# Nanobody variants against a DNA repair methyltransferase

The target is methylated-DNA--[protein]-cysteine S-methyltransferase from Alphaproteobacteria.

Target sequence: MSQNNNNYAAGFDTPLGRMILLAEDTSTENKKATSMQLIGLGFAGIKMNDEAVIADLSRQLGCQNVLSNPEKLRPLATQILDQPHKVPVSLRGTNFQKKVWRRLMEIPTGTTTTYGKISDNLQSAPRAVGTAVGKNPISLLVPCHRVIGSTGHLHGYRWGLDIKKSLLAAEGAPVSVAL

Starting nanobody sequence: EVQLVESGGGLVQPGGSLRLSCAASGRTSGINFMAWYRQAPGKGRELVAGITKNQEAIYADSVKGRFTISRDNAKNTLYLQMNSLRPEDTAVYYCAAFRPKSGSGSGYGFNFDAYWGQGTLVTVSS

Computed backbone of the complex, before any changes:
Amino acid sequence: MSQNNNNYAAGFDTPLGRMILLAEDTSTENKKATSMQLIGLGFAGIKMNDEAVIADLSRQLGCQNVLSNPEKLRPLATQILDQPHKVPVSLRGTNFQKKVWRRLMEIPTGTTTTYGKISDNLQSAPRAVGTAVGKNPISLLVPCHRVIGSTGHLHGYRWGLDIKKSLLAAEGAPVSVAL
Amino acid sequence: EVQLVESGGGLVQPGGSLRLSCAASGRTSGINFMAWYRQAPGKGRELVAGITKNQEAIYADSVKGRFTISRDNAKNTLYLQMNSLRPEDTAVYYCAAFRPKSGSGSGYGFNFDAYWGQGTLVTVSS
Repeated sequence: MSQNNNNYAAGFDTPLGRMILLAEDTSTENKKATSMQLIGLGFAGIKMNDEAVIADLSRQLGCQNVLSNPEKLRPLATQILDQPHKVPVSLRGTNFQKKVWRRLMEIPTGTTTTYGKISDNLQSAPRAVGTAVGKNPISLLVPCHRVIGSTGHLHGYRWGLDIKKSLLAAEGAPVSVAL
Repeated sequence: EVQLVESGGGLVQPGGSLRLSCAASGRTSGINFMAWYRQAPGKGRELVAGITKNQEAIYADSVKGRFTISRDNAKNTLYLQMNSLRPEDTAVYYCAAFRPKSGSGSGYGFNFDAYWGQGTLVTVSS
């Protein structure tokens, strides 16, 4: 039943970079007009082209048959940019990963927190939290870019530090995060 | 609506210089972060440099020391001074602008408007 769903991928140029979407179409199991669910969101750039980002997300999410279809995904890309809170999302990972990612969703736009604060809250180690933050499959919407080191250093971003810097600056982060 | 118009692109020899400009017009109040991106043939669009309203600049590692971003907040104009140009700097350069939306308490998603220009071509060739 769930194996009948098609997975689609495409890249879209945005002011934040080349946004790569991975989505599952559940229309064969769901009669609603909008059956596309976002399962992955990444950014292509110097380190990874579109194909590499798609492969990396697909490997993590266990997607076997990913079809390139920009036209099918364009409404979703537009919705992400215009009305991100209304985007249909399927968040896939381990229970611990989802605990971490749900905590990321509590970090208000324009603010940051630290790996240490998240790990203290979850009674876990900062390294385990950092690994889970780095495995966030839906970048941008699940705001892993808002997690920084205790000294204000950015440390890393799955798709490159330049994108993390631009996201924080675009959100008007109130601290002088090393831009 | 915000409109961004880039200018200043062209053909230049390696080691040369160009200055790009981006004029922002329309509803420009509240624009905080402005940036230059570039896209070379066969590659994804990448950040080149960005600057906040408070004049705090960021640069991609590949351009540090050679490029200088600046902005005139009164004129809503963004500049990129490109020195010591290399063939690998050949790309279409895009201006981008971002307006954060204040008052959001939501963590899920993001809360800003983003705008693109149409791009200006820079070719570095002997």

Nothing here is measured experimentally; all structures and binding outcomes are computational predictions.

## CDR1 and the surrounding loops

Trial 1 swaps Phe33→Glu in the binder's CDR1, which is predicted to impair binding severely. Phe33 lies against a helical patch of the target formed by Ser166, Ala169 and Ala170. The variant cannot be placed reliably, so its contacts are unknown, but a carboxylate probably suits this small, mostly nonpolar surface poorly. The starting design remains the parent sequence, the best so far and the basis for the next trial.

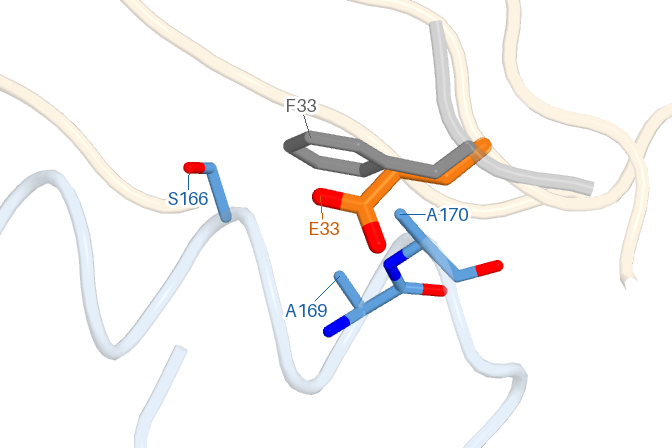
Phe33→Glu, laid onto the earlier design's pose, with the old side chain gray, the new one orange, and target Ser166, Ala169 and Ala170 blue. The close-ups each come from a single predicted structure, whose polar contacts are dashed; the text follows the consensus of the predictions, so the two can differ.

Carrying Phe33→Tyr/Ala57→Ile/Pro100→Leu/Phe110→Ala in trial 2, the binder is greatly improved in predicted binding. Tyr33 keeps the ring's contacts and adds a hydrogen bond to target Ser166. Position 57 makes no steady contact before or after, and Leu100 touches target Glu171, where proline also reached Gly172. Ala110 only grazes the target, whereas Phe110 sat among its Ile80, Leu81, Pro84, Leu140 and Leu141.

Elsewhere, binder Tyr37, Arg45 and Glu56 gain contacts with target Ser166, Asp13 and Val175, respectively. No single swap can take the credit, and a net gain can hide a harmful change. All four enter the parent sequence.

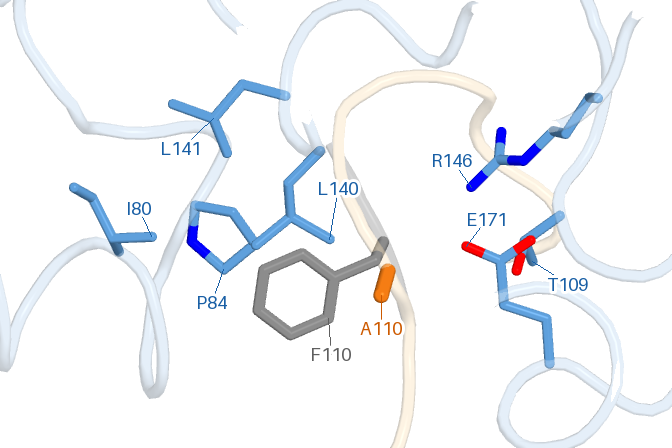
Phe110→Ala, with target residues including Ile80, Pro84, Leu140 and Leu141.

In trial 3, Tyr33→Met sharply reduces predicted binding relative to the parent sequence. Methionine touches only target Ala169, giving up Ala170 and both the packing and the hydrogen bond at Ser166. Framework contacts with target Asp13, Leu16 and Asp162 also disappear. A flat ring seems to cover this helix better than a flexible chain, and Tyr33 stays.

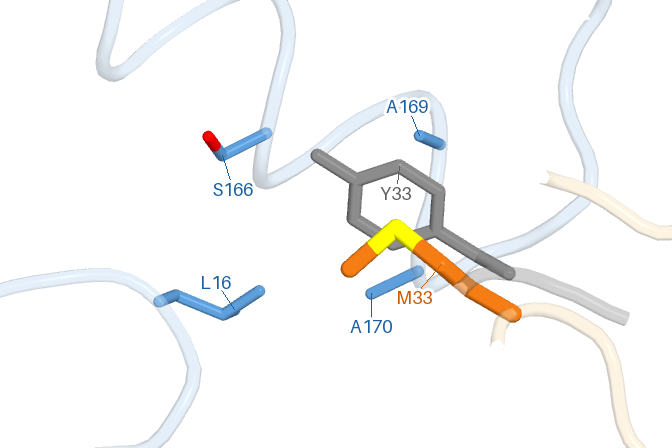
Tyr33→Met, with target Leu16, Ser166, Ala169 and Ala170.

## The central stretch of CDR3

Trial 4 sets Lys101→Arg against the parent sequence, and predicted binding is better. Lysine only brushes target Asp82, while arginine hydrogen-bonds to the backbone of both Leu81 and Asp82. Binder Tyr108 also gains a backbone bond with target Met105. The branched guanidinium group can bridge neighboring carbonyls, which may matter more in this setting than the charge that both residues share. Arg101 is carried forward.

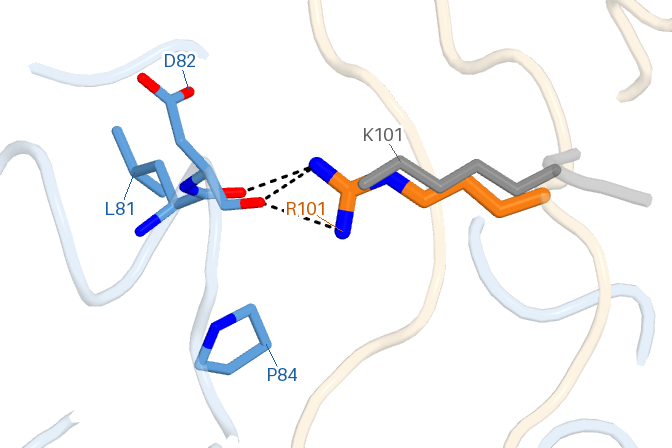
Lys101→Arg, with target Leu81, Asp82 and Pro84.

In the Gly107→Met variant of trial 5, modelled recognition of the target is poorer than in the parent sequence. Glycine's backbone hydrogen-bonds to target Arg146, while methionine makes only glancing contact. Binder Tyr108 loses its backbone bond with target Met105, and binder Ala110 loses the contact with target Leu140 that it has in the parent. An added side chain probably disturbs how the loop lies, so Gly107 is retained.

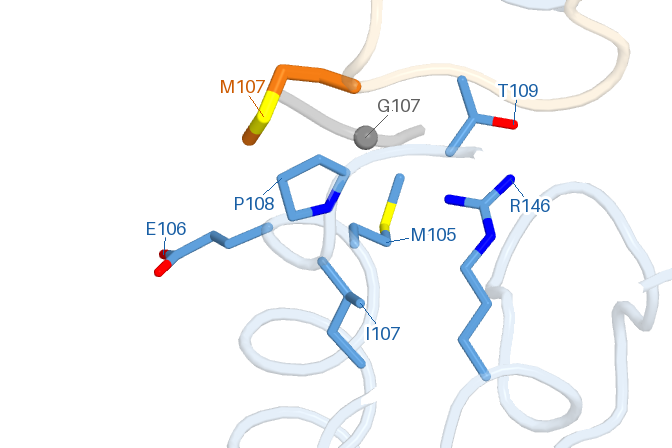
Gly107→Met, with target Met105 through Thr109 and Arg146.

Introduced together in trial 6, Phe98→Tyr/Ser106→Leu/Gly107→Phe/Tyr108→Phe have essentially no effect on predicted binding. Tyr98 adds a hydrogen bond to the backbone of target Pro15 but leaves Leu16. Leu106 rests on target Glu106 and Pro108 and takes over the backbone bond to Arg146. Phe107 meets target His85, while Phe108 moves from target His85, Met105 and Leu141 to Leu16, Leu81 and Leu140.

Binder Arg101 and Gly109 lose hydrogen bonds as Gly105 and Asn111 gain them. The loop appears to trade one arrangement for a comparable one, and none of the swaps is kept.

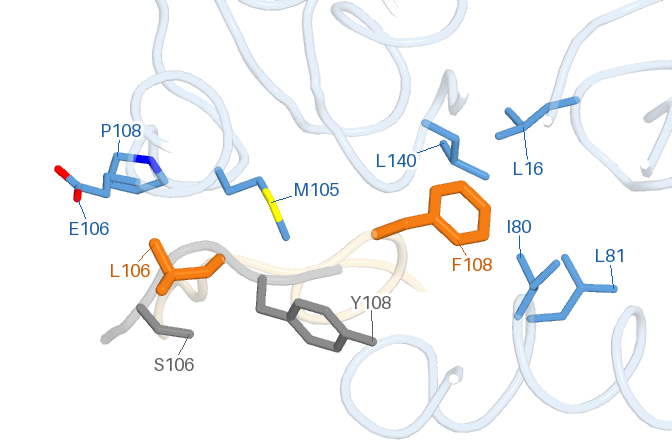
Tyr108→Phe/Ser106→Leu, with the old binder laid onto the new pose and target residues including Leu16, Leu81, Met105, Glu106, Pro108 and Leu140.

With Ala110→Phe in trial 7, the binder is improved in predicted binding. Alanine reaches only target Leu140, whereas the ring, also present in the starting design, contacts Leu81, Pro84, Leu140 and Leu141. Binder Tyr108 additionally meets target Val89 and Val142 and hydrogen-bonds to the backbone of Val87, although binder Arg101 loses its bond to target Leu81. Filling this hydrophobic pocket plausibly helps seat the loop. Phe110 joins the parent sequence.

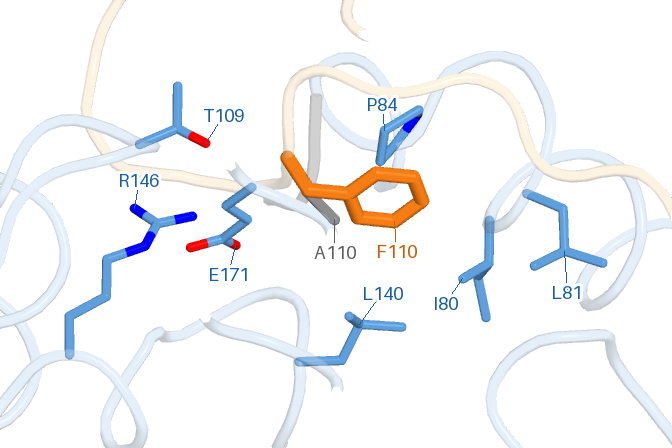
Ala110→Phe, with target residues including Ile80, Leu81, Pro84 and Leu140.

## CDR2 and the flanks of CDR3

Trial 8 combines Ile57→Asn/Ile58→Tyr/Phe98→Leu/Phe112→Ser, which greatly reduces predicted binding. Asn57 has no stable contact, and position 58 shifts from target Lys165 to a hydrogen bond with Ser166. Leu98 keeps target Pro15 and Leu16 but loses Ala170. Ser112 bonds to the backbone of target Leu81, abandoning the ring's contacts with Leu16, Ala170 and Glu171.

The new hydrogen bonds apparently cannot replace the lost nonpolar packing, though the cost cannot be assigned to one swap. The parent sequence stands.

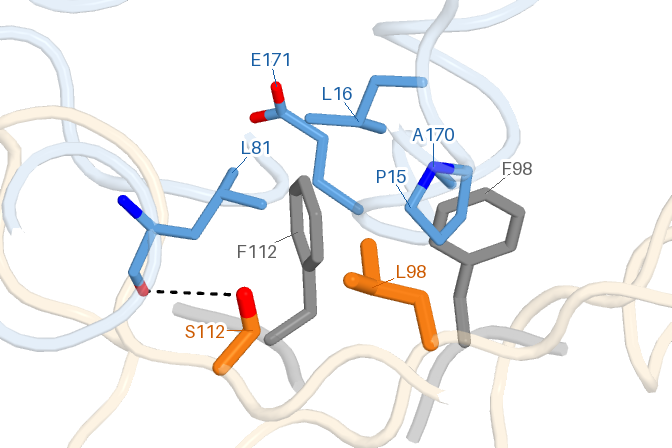
Phe98→Leu/Phe112→Ser, with target Pro15, Leu16, Leu81, Ala170 and Glu171.

Trial 9 compares Phe112→Leu with the parent sequence, and computed binding is worse. Leucine still touches target Ala170 and Glu171 but falls short of Leu16. Binder Glu56 and Tyr108 lose contacts with target Val175 and Val142, respectively, while binder Arg101 regains its bond to target Leu81. Reduced coverage of target Leu16 is a plausible cause, and Phe112 stays.

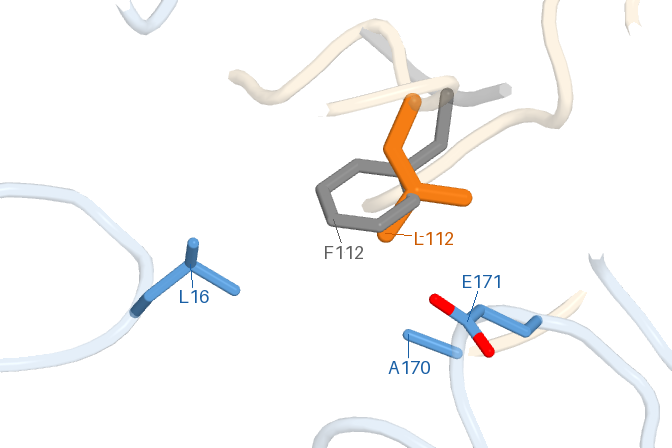
Phe112→Leu, with target Leu16, Ala170 and Glu171.

In trial 10, the Ile58→Phe/Leu100→Pro/Phe112→Val/Ala114→Tyr variant is predicted to recognize the target less well than the parent sequence. Phe58 extends from target Lys165 to Ala169 and Val175, and Tyr114 adds target Leu81. Pro100 loses target Gly172, and Val112 loses target Leu16, which binder Phe110 now reaches. Binder Tyr108 gives up target Val87, Val89 and Val142. These losses may outweigh the added aromatic contacts, but no swap is isolated, and all are dropped.

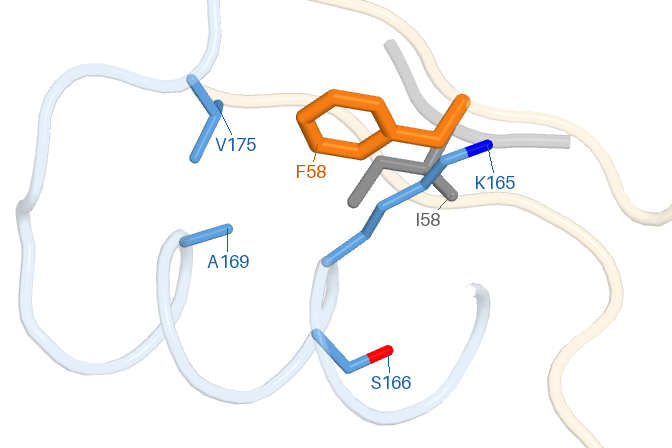
Ile58→Phe, with target Lys165, Ser166, Ala169 and Val175.

Introduced alone in trial 11, Ala114→Tyr is predicted to impair binding. Tyrosine keeps alanine's contact with target Pro15 and adds Leu81, while binder Glu56 gains a hydrogen bond to target Ser176. These contacts do not explain the decline, but the result suggests that this swap contributes to the loss in trial 10. Ala114 is retained.

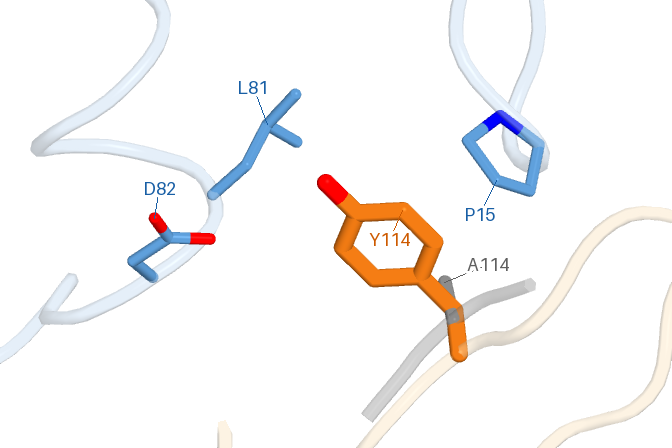
Ala114→Tyr, with target Pro15, Leu81 and Asp82.

Carrying Phe98→Tyr/Leu100→Pro/Phe112→Val/Ala114→Ser in trial 12, the binder is about unchanged in predicted binding. Ser114 stays against target Pro15, and Tyr98 adds a bond to that residue's backbone. Pro100 and Val112 again lose target Gly172 and Leu16, respectively, and binder Tyr108 sheds contacts.

Binder Phe110 reaches target Leu16, which may partly offset the smaller residue at 112, although the same contact is not enough in trial 10. Valine is thus tolerated in this combination, but the parent sequence is kept.

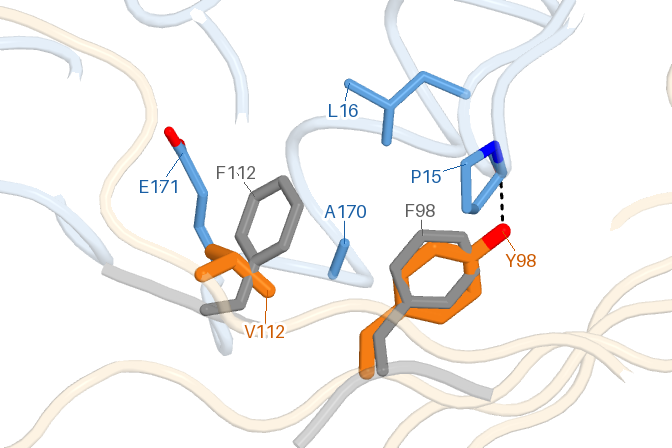
Phe98→Tyr/Phe112→Val, with target Pro15, Leu16, Ala170 and Glu171.

## CDR3 along the target backbone

In trial 13, Gly107→Leu reduces predicted binding relative to the parent sequence. Glycine's backbone bonds to target Met105 and Arg146, whereas leucine holds no lasting contact. Binder Arg101 and Tyr108 also lose contacts, though Asn111 gains some with target Glu171. As with methionine, the likely problem is that this loop shape needs glycine's small size or backbone freedom. Phenylalanine is tolerated here in trial 6, but with altered neighbors and rearranged contacts. Gly107 stays.

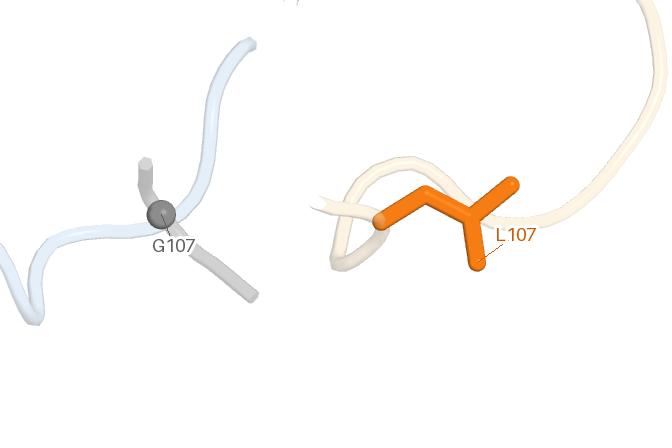
Gly107→Leu, with the old binder laid onto the new pose and no target residue near enough to draw.

Trial 14 sets Arg101→Glu against the parent sequence, and predicted binding is roughly equivalent. Glutamate loses the hydrogen bond to the backbone of target Asp82 and finds no steady partner. Tolerance of a charge reversal argues against a need for positive charge here. The benefit in trial 4 may depend on the bridge to both target Leu81 and Asp82, which this parent already lacks. The swap is not adopted.

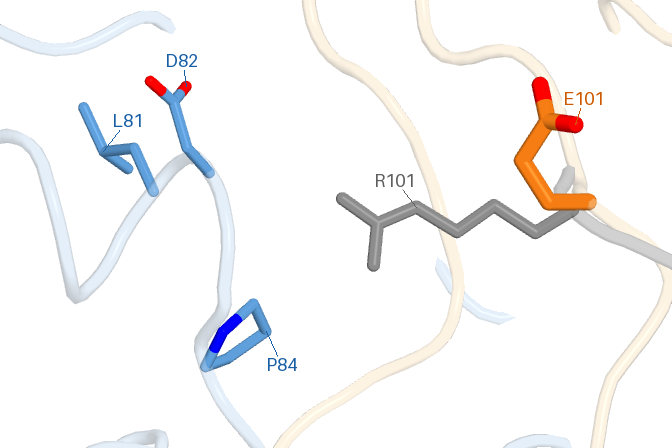
Arg101→Glu, with target Leu81, Asp82 and Pro84.

## Aromatic side chains across the CDRs

In the Tyr33→Phe variant of trial 15, modelled recognition about equals that of the parent sequence. The hydrogen bond to target Ser166 goes, but the ring still covers Ser166, Ala169 and Ala170. Binder Ser106 gains a backbone bond with target Thr109. Taken with the glutamate and methionine results, this points to the ring as the important feature at position 33. The parent keeps Tyr33.

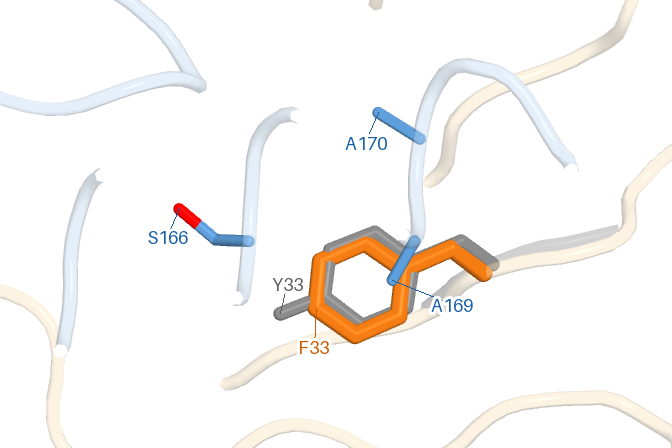
Tyr33→Phe, with target Ser166, Ala169 and Ala170.

Introduced alone in trial 16, Phe98→Tyr has no appreciable effect on predicted binding. Both rings contact target Pro15, Leu16 and Ala170. The hydroxyl adds a bond to the Pro15 backbone, and binder Phe110 reaches target Leu16. The new bond may only repay the cost of stripping water from the hydroxyl. Phe98 remains.

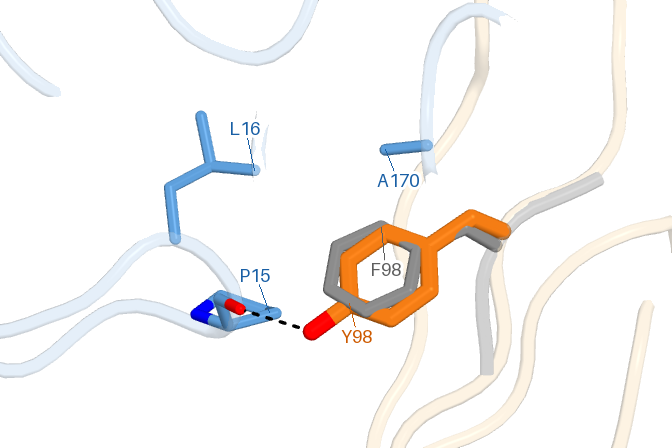
Phe98→Tyr, with target Pro15, Leu16 and Ala170.

With Tyr59→Asn in trial 17, the binder is essentially unchanged in predicted binding. Either residue at this CDR2 position only skims target Asp162, so there is probably little to lose. In CDR3, hydrogen bonds form with target His85 and Thr109 while one with Met105 is lost. The swap is not carried forward.

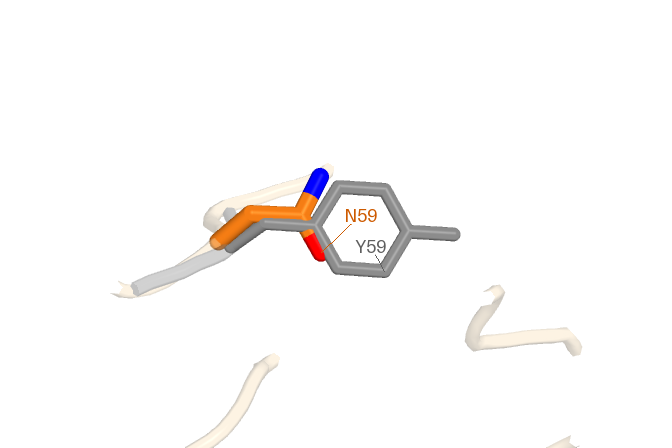
Tyr59→Asn, with no target residue near enough to draw.

## The whole interface

The best design overall is the parent sequence set in trial 7, which differs from the start by Phe33→Tyr/Ala57→Ile/Pro100→Leu/Lys101→Arg. It is predicted to bind far better than the start, and its interface is modelled with confidence. The large gain in trial 2 remains unassigned: reversing the swap at 33 is neutral, reversing the one at 110 helps, and those at 57 and 100 are never tested alone.

Final nanobody sequence: EVQLVESGGGLVQPGGSLRLSCAASGRTSGINYMAWYRQAPGKGRELVAGITKNQEIIYADSVKGRFTISRDNAKNTLYLQMNSLRPEDTAVYYCAAFRLRSGSGSGYGFNFDAYWGQGTLVTVSS

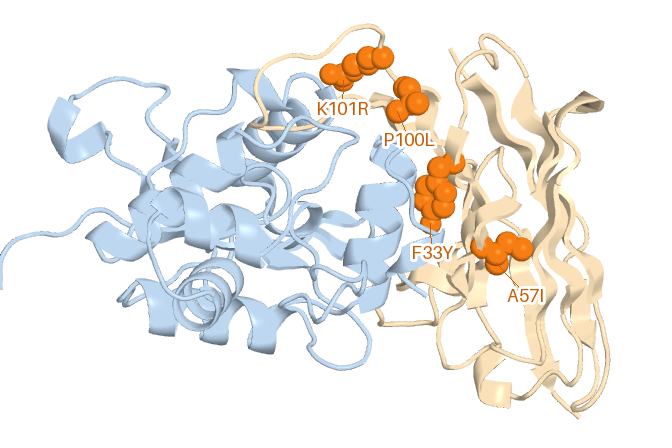
The final complex, with the target pale blue, the binder pale orange, and side chains that differ from the start as orange spheres.

The predictions favor a binder that covers this target's nonpolar patches with aromatic rings. Binder position 33 takes Phe or Tyr against target Ser166, Ala169 and Ala170, and position 98 takes either against target Pro15, Leu16 and Ala170. Phe110 suits the target pocket of Leu81, Pro84, Leu140 and Leu141, and Phe112 spans target Leu16, Ala170 and Glu171. Binder Gly107, Tyr108 and Gly109 supply backbone hydrogen bonds to target Met105, Leu141 and Arg146. Framework residues Tyr37, Arg45 and Trp116 line the target from Asp13 to Gly17, though they are never varied.

The predictions also favor glycine at binder position 107 and a small residue at 114, while 59 and 101 tolerate the swaps tried in the final design. They disfavor a charged or flexible chain at 33, alanine at 110, shrinking 112 on its own, and adding bulk at 107 or 114 in isolation. Extra hydrogen bonds are an unreliable substitute for ring packing in predicted binding to this surface.